Mutating a nanobody against an Arm DNA-binding domain-containing protein

The target, an Arm DNA-binding domain-containing protein from Pseudomonadota: MLTDKRAKALKPTDKPVFDSKVTGLLLTPIKAGCKWILRFTSPVTRKRRDAGLGTYPEISIAEVRDKALAMRKLIDNGEDPIYQRHRDREVAAVAAAALTFEKAARQVHEELKPGWKNEKHAAQ

The starting nanobody, numbered sequentially along its chain: QVQLVESGGGLVQAEGSLRLSCLVSGDVPSNLLWGWYRQAPGKQREFVARIIGDSDIKYADSVRGRFTISKDNSKKTLYLQMGSLQPEDTAVYYCRLITFDDYWGQGTQVTVSS

Predicted starting complex, target first:
């Protein structure tokens, strides 16, 4: 059972800990902390993939389970969340360029908090 | 660009009610999970409620029966109806949207006085 006590006890040489509630969700130690990974077989490429979901404890066990469940739903519907993320970033980049061109510096001042970025294109 | 803007927070007396809204702006190609989290001073951010798809709803035990999550896809808005508020519900409430990326709002302050 993955718990905060077990997660805090992980050492860099330990094996990854798999979550019992979300298939393919695991916590693995890294040099400076622990990383959340969703391991899945891509329904598009048929290869095993690892999607990074953030770090512990910055992303809590409860928060990462929700993210992993959402991604599992994509996978169960025949989509690869890694491919779809790339497409979403491409669409967002095109929209951002169009917005910048049109708006003449009227910035969408969606301040992102310093030190905590939602991916590089979370808000425009 | 996807942006989340929370509103509806404020000061309310114990046993009172508030309705939080989270407006999503920008092009959202799919909407897999929509939820509310909260962070009280000096505490970890904690789960409050979420919807996966249109009907898979979950609540934290501490709010079950008092809070109701809902959404309006045509308005691109997520709601949290909060009833029977207690001082322990005082926190910054964050909207979270998972598409293929993970988005968080800036938060809205809810303060419950006794």
């Amino acid at each position: 059972m993955l718990t905060d006590k077990r997660a805090k006890a992980l050492k860099p040489t330990d094996k990854p800990v798999f979550d019992s509630k979300v298939t393919g969700l695991l916590l693995t130690p890294i040099k400076a902390g622990c990383k959340w990974i969703l391991r899945f077989t891509s329904p598009v490429t048929r290869k095993r993939r690892d999607a990074g979901l953030g770090t512990y404890p910055e992303i809590s066990i409860a928060e990462v389970r929700d993210k992993a469940l959402a991604m599992r739903k994509l996978i169960d519907n025949g989509e690869d969340p890694i491919y779809q993320r790339h497409r979403d970033r491409e669409v967002a980049a095109v929209a951002a360029a169009a917005l910048t061109f049109e708006k003449a510096a009227r910035q969408v001042h969606e301040e992102l908090k310093p030190g905590w970025k939602n991916e590089k294109h979370a808000a425009q | 660009q996807v942006q989340l803007v929370e509103s509806g927070g404020g000061l309310v007396q114990a046993e009172g009610s508030l309705r939080l809204s989270c407006l999503v702006s920008g092009d959202v190609p799919s909407n897999l999970l929509w939820g509310w989290y909260r962070q009280a001073p000096g505490k970890q951010r904690e789960f409050v409620a979420r919807i996966i798809g249109d009907s898979d709803i979950k609540y934290a035990d501490s709010v079950r029966g008092r809070f109701t999550i809902s959404k309006d896809n045509s308005k691109k808005t997520l709601y949290l109806q909060m009833g029977s508020l207690q001082p322990e519900d005082t926190a910054v409430y964050y909207c979270r949207l998972i598409t293929f990326d993970d988005y968080w709002g800036q938060g809205t302050q809810v303060t419950v006085s006794s």

All structures and mutation effects described here are computed predictions, not experimental measurements.

1. Q: What does Phe100→Arg + Asp102→Gly, both in the binder's CDR3, do to the starting design?
A: The pair is predicted to be deleterious. It replaces an aromatic ring with a positive charge and removes a nearby acid. Neither the start nor the variant can be placed reliably on the target, so there are no contacts to explain the difference. The starting design is kept.

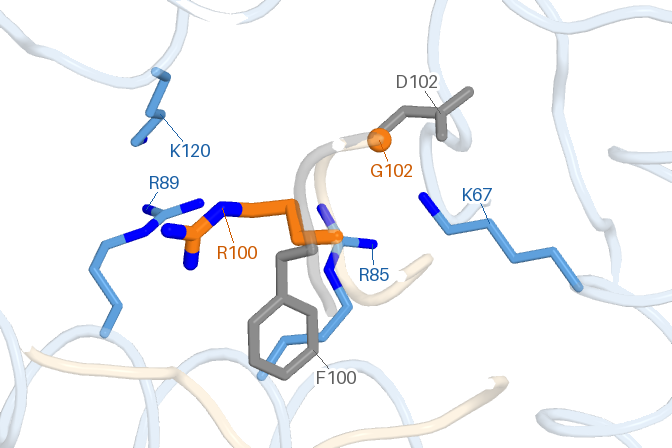
Phe100→Arg + Asp102→Gly near target Lys67, Arg85, Arg89 and Lys120, with the old binder laid onto the new pose, old side chains in gray, new ones in orange and target residues in blue. Throughout, dashed lines are the polar contacts of just the one model drawn; only those that persist from model to model count as bonds in the text.

2. Q: How does the binder respond to Ser30→Arg in CDR1?
A: Predicted affinity is higher. With serine the complex has no dependable arrangement, whereas Arg30 forms a salt bridge with Glu79, in a loop of the target. A long, positive side chain can reach an acid that serine cannot, which plausibly helps fix the binder in place. This variant becomes the best design so far.

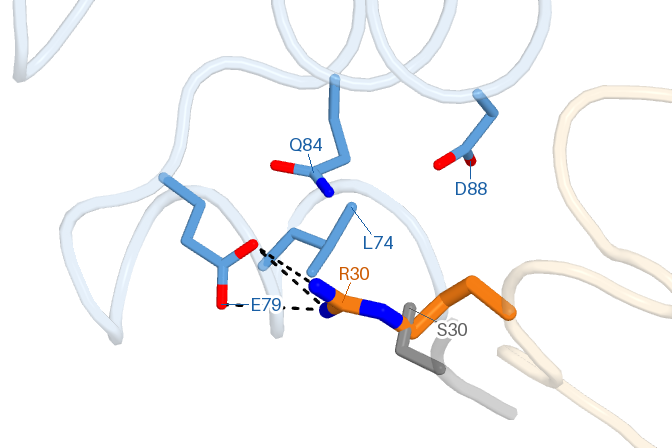
Ser30→Arg, with target Leu74, Glu79, Gln84 and Asp88.

3. Q: What follows from Ile52→Glu in CDR2 + Phe100→Tyr in CDR3?
A: The variant is predicted to bind better. Binder Ile52 lies against the target's helical Leu69, Ala70 and Lys73, and Glu52 trades this for a salt bridge with Lys73. Tyr100 keeps the phenylalanine's contacts with target Leu74, Gln84, Arg85 and Asp88, gives up Met71 and Pro81, and adds a hydrogen bond to Glu79. As the pose shifts, binder Arg96 pairs with target Asp66, while binder Asp101 and Asp102 meet target Arg85 and Lys67. Both new side chains find polar partners, but their contributions cannot be separated. Both are carried forward.

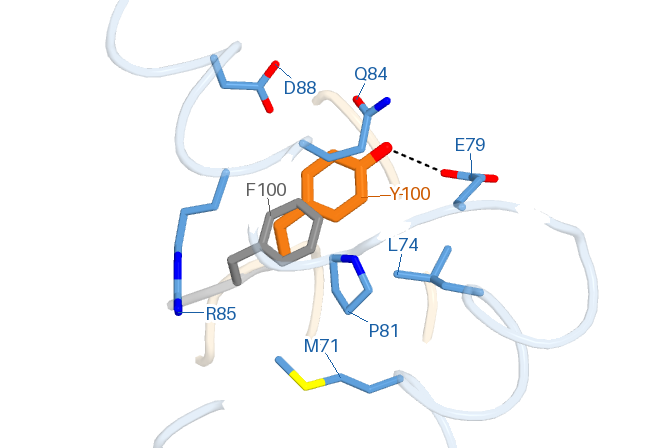
Phe100→Tyr, with target Met71, Leu74, Glu79, Pro81, Gln84, Arg85 and Asp88.

4. Q: What is the effect of Gly53→Tyr in CDR2?
A: It is predicted to be neutral. Glycine has no lasting contact with the target, while the tyrosine ring rests on target Lys73. However, binder Glu52 loses its salt bridge to that same lysine, so the gain and the loss may cancel. The mutation is not adopted here.

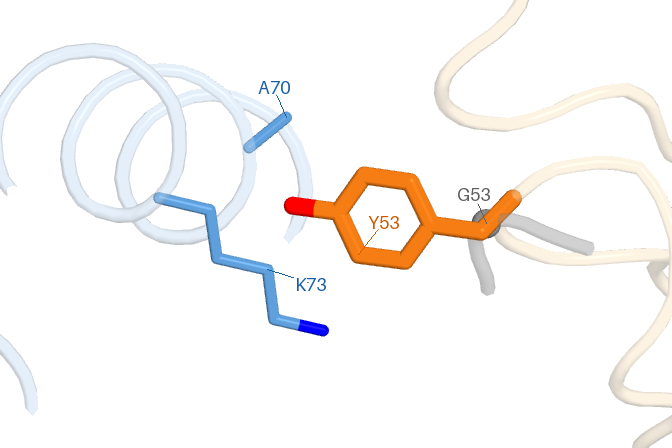
Gly53→Tyr, with target Ala70 and Lys73.

5. Q: How does Arg30→Asn in CDR1 compare with the best design so far?
A: It is far inferior by the score. Asparagine is shorter and uncharged, and the salt bridge with target Glu79 disappears with nothing in its place at that position. Binder Arg96 also loses its bridge to target Asp66, although framework Tyr37 now touches target Glu63. Together with the serine result, this suggests that reach and positive charge matter at position 30. Arg30 stays.

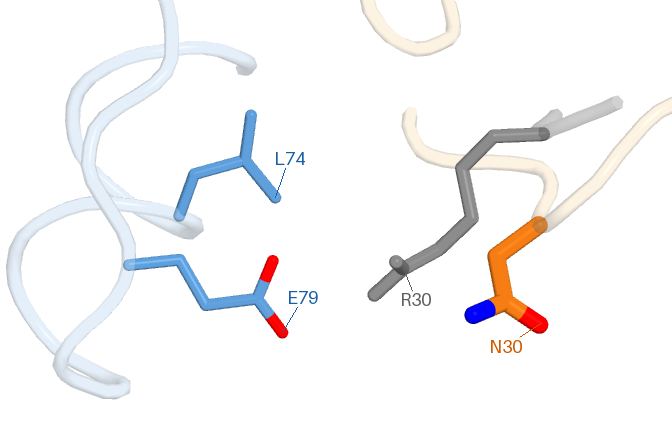
Arg30→Asn, with target Leu74 and Glu79.

6. Q: What happens with Glu52→Asp, which shortens a CDR2 acid by one carbon?
A: Predicted affinity is about the same. Aspartate still forms the salt bridge with target Lys73, perhaps because the flexible lysine can accommodate either length. Elsewhere, binder Tyr100 exchanges its hydrogen bond to target Glu79 for contact with Pro81. The design keeps Glu52.

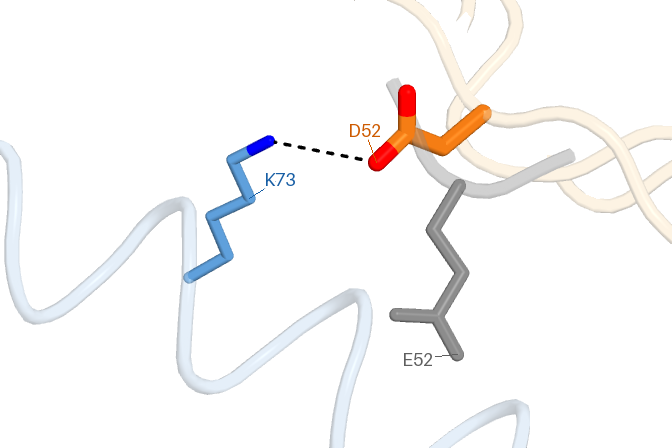
Glu52→Asp, with target Lys73.

7. Q: And Asp101→Tyr, in CDR3?
A: This mutation is expected to hurt. Binder Asp101 sits against target Arg85 and forms a salt bridge with it. Tyrosine lies along both Arg85 and Arg89 and hydrogen-bonds to Arg89, but it cannot balance their charge. The bridge from binder Arg96 to target Asp66 is lost too. This basic stretch of helix seems to prefer an acid to a larger contact surface, and Asp101 remains.

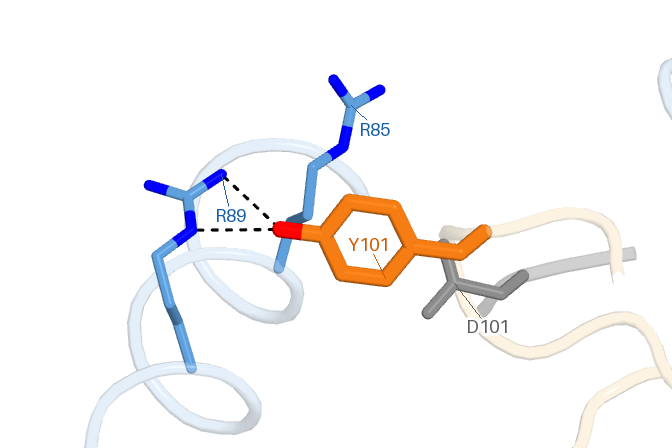
Asp101→Tyr, with target Arg85 and Arg89.

8. Q: What comes of Glu52→Ile + Asp54→Lys, both in CDR2?
A: The variant is predicted to bind worse. Ile52 returns to target Leu69, Ala70 and Lys73 at the cost of its salt bridge, and position 54 has no steady partner as either residue. The pose shifts, bringing binder Asp56 to Lys73 and binder Leu33 to Ala70. Binder Leu32, Tyr100 and Asp101 lose their links to target Ala70, Glu79 and Arg85, respectively. Making CDR2 more positive beside a target lysine is a likely cause, though neither mutation is tested alone. Neither is kept.

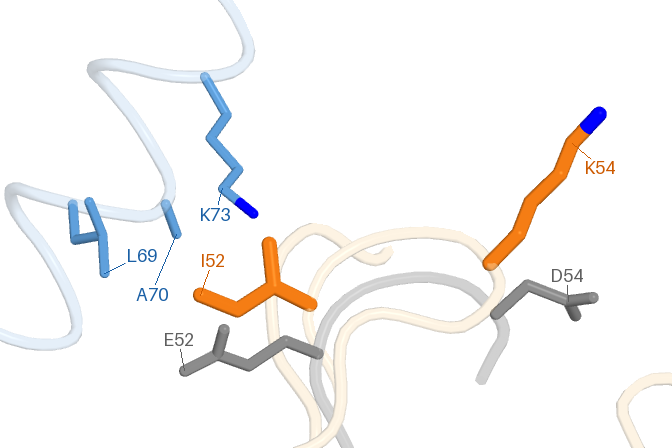
Glu52→Ile + Asp54→Lys, with target Leu69, Ala70 and Lys73.

9. Q: What does Leu32→Pro in CDR1 bring about?
A: Predicted affinity is much lower. Leucine makes hydrophobic contact with target Ala70 and Leu74, whereas the proline variant has no trustworthy placement at all. Proline restricts the backbone and lacks an amide hydrogen, so it may distort the loop as well as remove the leucine's surface. Leu32 is retained.

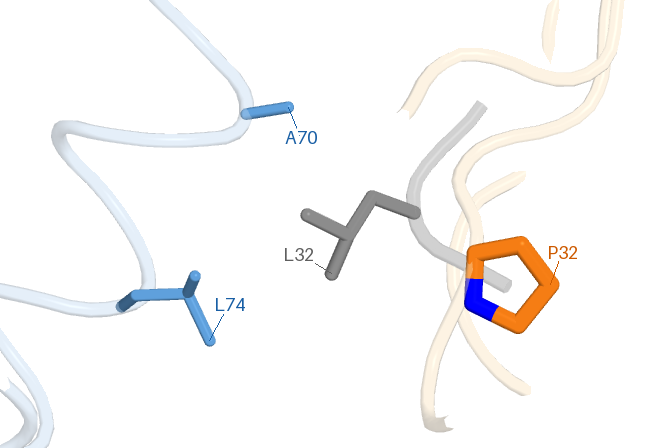
Leu32→Pro, with target Ala70 and Leu74.

10. Q: How does the design fare with Arg96→Lys + Tyr100→Ala in CDR3?
A: The combination is predicted to be strongly deleterious. Binder Arg96 rests on target Glu63, hydrogen-bonds to its backbone and pairs with Asp66. Binder Tyr100 covers target Leu74, Gln84, Arg85 and Asp88 and bonds to Glu79. After the mutations, the model no longer settles on a binding mode. Lysine lacks arginine's broad hydrogen-bonding group and alanine lacks the ring, so either change, or both, could be responsible. Both are discarded.

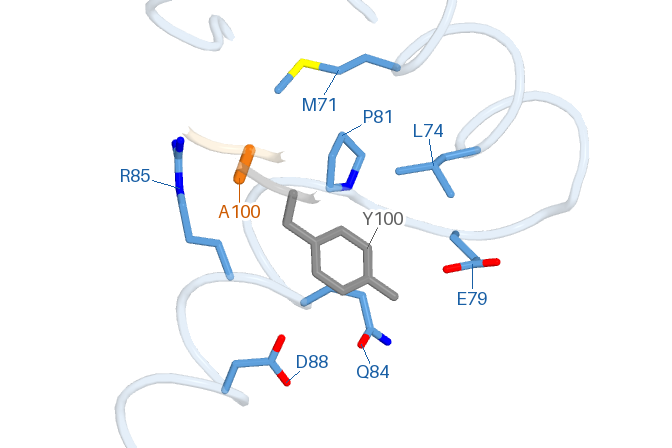
Tyr100→Ala, with the variant laid onto the earlier design's pose and target Met71, Leu74, Glu79, Pro81, Gln84, Arg85 and Asp88 drawn.

11. Q: What is the result of Leu33→Phe in CDR1 + Gly53→Tyr in CDR2?
A: Together they are expected to help. Binder Leu33 touches only target Asp66, but phenylalanine also spreads over Leu69 and Ala70. Tyr53 leans on target Lys73 and hydrogen-bonds to the Ala70 backbone. In the shifted pose, binder Tyr37 meets target Glu63 and binder Tyr100 meets Pro81, while the Arg96 bridge to Asp66 and the Tyr100 bond to Glu79 are lost. Since Tyr53 alone is neutral on the same background, the gain probably depends on Phe33, by itself or in concert with the tyrosine. Both enter the best design so far.

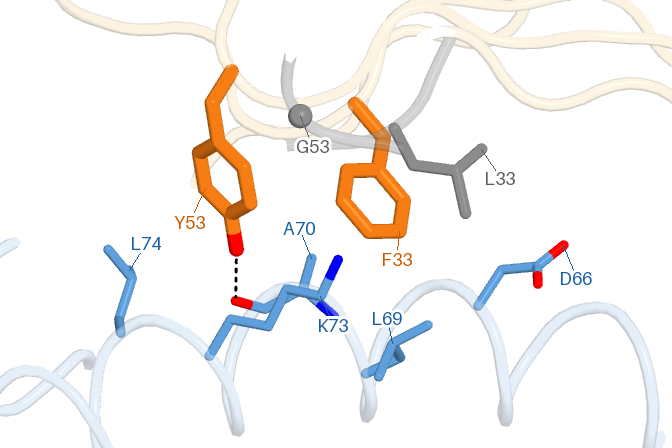
Leu33→Phe + Gly53→Tyr, with target Asp66, Leu69, Ala70, Lys73 and Leu74.

12. Q: Where does Tyr53→Trp in CDR2 + Tyr100→Glu in CDR3 leave the design?
A: It is predicted to bind far worse. The binder adopts a different pose. Trp53 touches target Ala70 and Met71 in place of the tyrosine's backbone bond and Lys73 contact. Glu100 leaves the patch of target Leu74, Pro81, Gln84 and Arg85, pairing with Arg49 and touching Ile82. A charged group probably suits that partly hydrophobic patch poorly, but the bulkier tryptophan may share the blame. Both tyrosines stay.

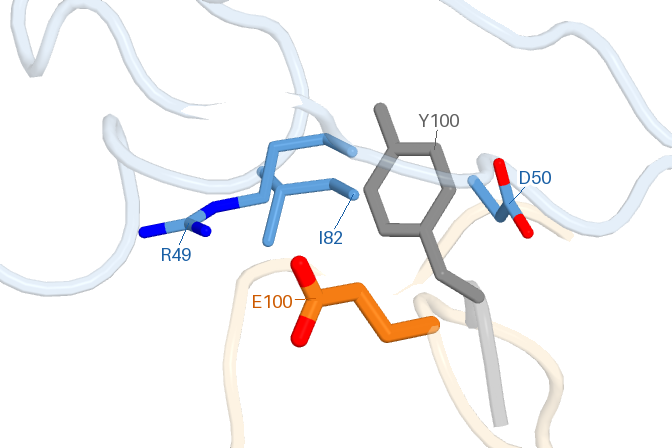
Tyr100→Glu, with the old binder laid onto the new pose and target Arg49, Asp50 and Ile82 drawn.

13. Q: What about Arg50→Lys in CDR2 + Arg96→Tyr in CDR3?
A: Predicted affinity falls sharply. Lys50 preserves the salt bridge with target Asp66, while Tyr96 abandons Glu63 to touch and hydrogen-bond with Asp66. The pose shifts, and binder Tyr37 gains a bond to the target's Ala62 backbone and binder Asp102 a bridge to Lys67. Meanwhile binder Pro29 leaves target Asp88, Tyr53 loses its Ala70 bond and Tyr100 leaves Pro81. Removing a positive charge from this acidic region is a plausible cause, though the pair does not isolate it. Both arginines are kept.

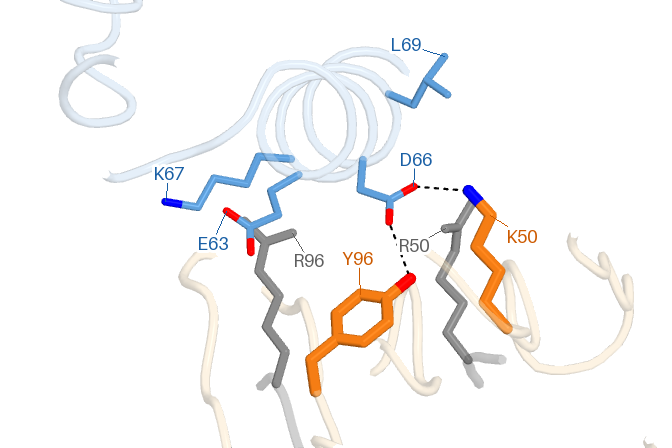
Arg50→Lys + Arg96→Tyr, with target Glu63, Asp66, Lys67 and Leu69.

14. Q: How do Asp27→Gln in CDR1 + Ser55→Asp in CDR2 perform?
A: The variant is superior by the score. Asp27 has no stable contact, but the longer, uncharged glutamine reaches target Val91 and Ala92. Position 55 stays off the target before and after. CDR1 also rearranges its contacts: Asn31 touches target Leu74 and bonds to Glu79, Phe33 trades Asp66 for Lys73, and Leu32 lets go of Ala70 and Leu74. The gain could come from these changes or from extra negative charge in the loop facing Lys73. Both mutations are carried forward.

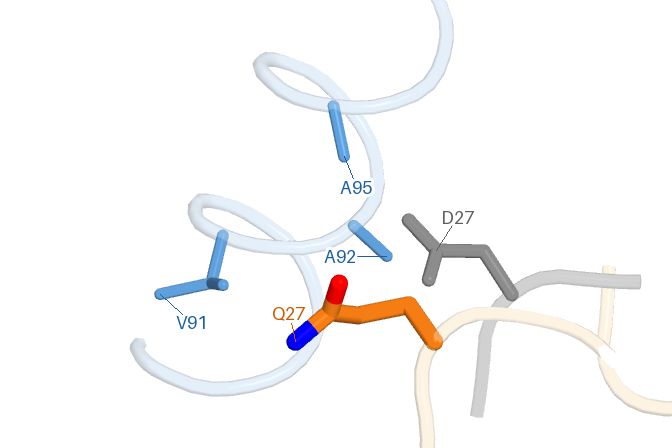
Asp27→Gln, with target Val91, Ala92 and Ala95.

15. Q: What does the single CDR3 mutation Arg96→His do?
A: It is expected to hurt badly. Arginine lies against target Glu63 and bonds to its backbone, but with histidine the binder's position becomes uncertain. Histidine is shorter and mostly uncharged, so it probably cannot fill the same role. This variant isolates position 96, and suggests that losing the arginine also contributes to the results with lysine and tyrosine. Arg96 stays.

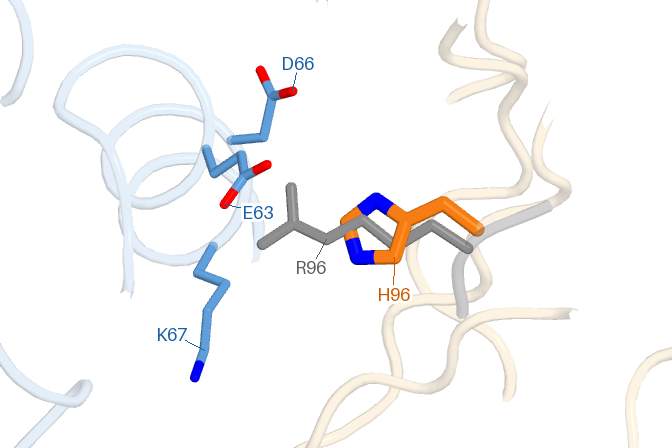
Arg96→His, with target Glu63, Asp66 and Lys67.

16. Q: What changes with Gln27→Asp + Asn31→Lys in CDR1?
A: The pair is predicted to be neutral. Neither new residue holds a contact, so position 27 gives up target Val91 and Ala92, and position 31 gives up Leu74 and Glu79. Binder Tyr53 loses a bond to the target's Leu74 backbone, and binder Tyr100 loses its Ala51 contact and its backbone bond to Lys67. In return, binder Leu32 regains target Ala70 and Leu74, and Phe33 regains Asp66. CDR1 appears to have alternative, comparable ways of meeting the target, which cautions against crediting Gln27 alone for the earlier gain. The variant is not adopted.

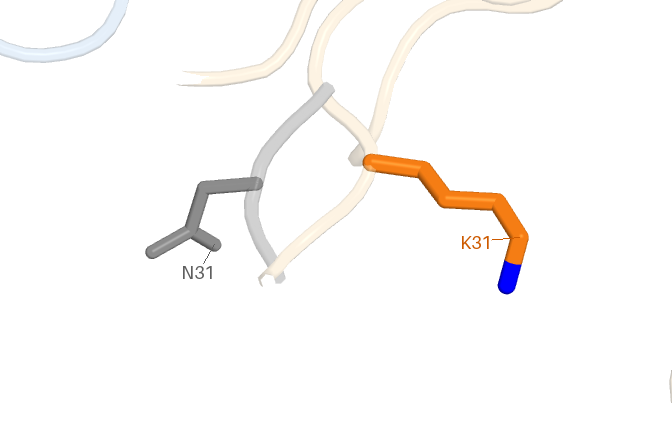
Asn31→Lys, with the old binder laid onto the new pose and no target residue close enough to be drawn.

The best design overall is variant 14, which carries Asp27→Gln + Ser30→Arg + Leu33→Phe + Ile52→Glu + Gly53→Tyr + Ser55→Asp + Phe100→Tyr. It is predicted to bind far better than the start, with a confidently modelled interface.

Its sequence: QVQLVESGGGLVQAEGSLRLSCLVSGQVPRNLFWGWYRQAPGKQREFVARIEYDDDIKYADSVRGRFTISKDNSKKTLYLQMGSLQPEDTAVYYCRLITYDDYWGQGTQVTVSS

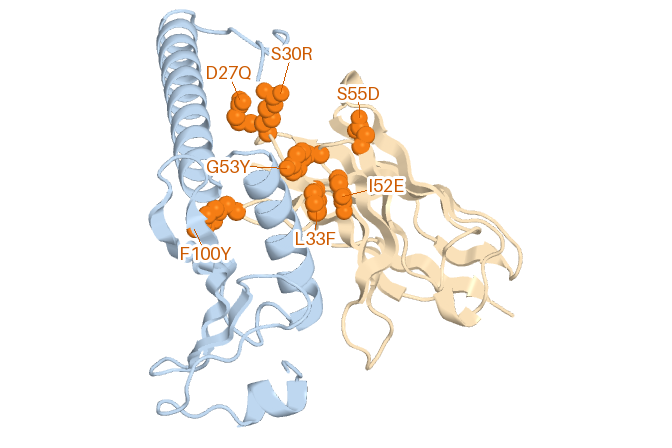
The whole final complex, with the target in pale blue, the binder in pale orange and side chains that differ from the start as orange spheres.

What, then, does this target want from a binder? The predictions favor matching charges along its helices. The target's acidic Glu63 and Asp66 are met by binder Arg45, Arg50 and Arg96, supported by Tyr37 and Trp104, and every variant that replaces Arg96 fares much worse. Target Lys73 takes acids, Glu52 and Asp54 in the final design, with aspartate also tolerated at 52. Target Arg85 and Arg89 favor the acid at binder position 101.

Among these charges, the predictions favor aromatic rings: Phe33 over target Leu69, Ala70 and Lys73, Tyr53 against Lys73 and Leu74, and Tyr100 among Ala51, Met71, Pro81, Ile82 and Arg85. Arginine is preferred to serine or asparagine at binder position 30, although in the final model it is Asn31 that bonds to target Glu79. Positions 27 and 31 seem more forgiving.

The predictions argue against proline at 32, asparagine at 30, histidine at 96 and tyrosine at 101. Less certainly, because these changes come in pairs, they also disfavor making CDR2 more positive and replacing the ring at 100 with a small or charged side chain.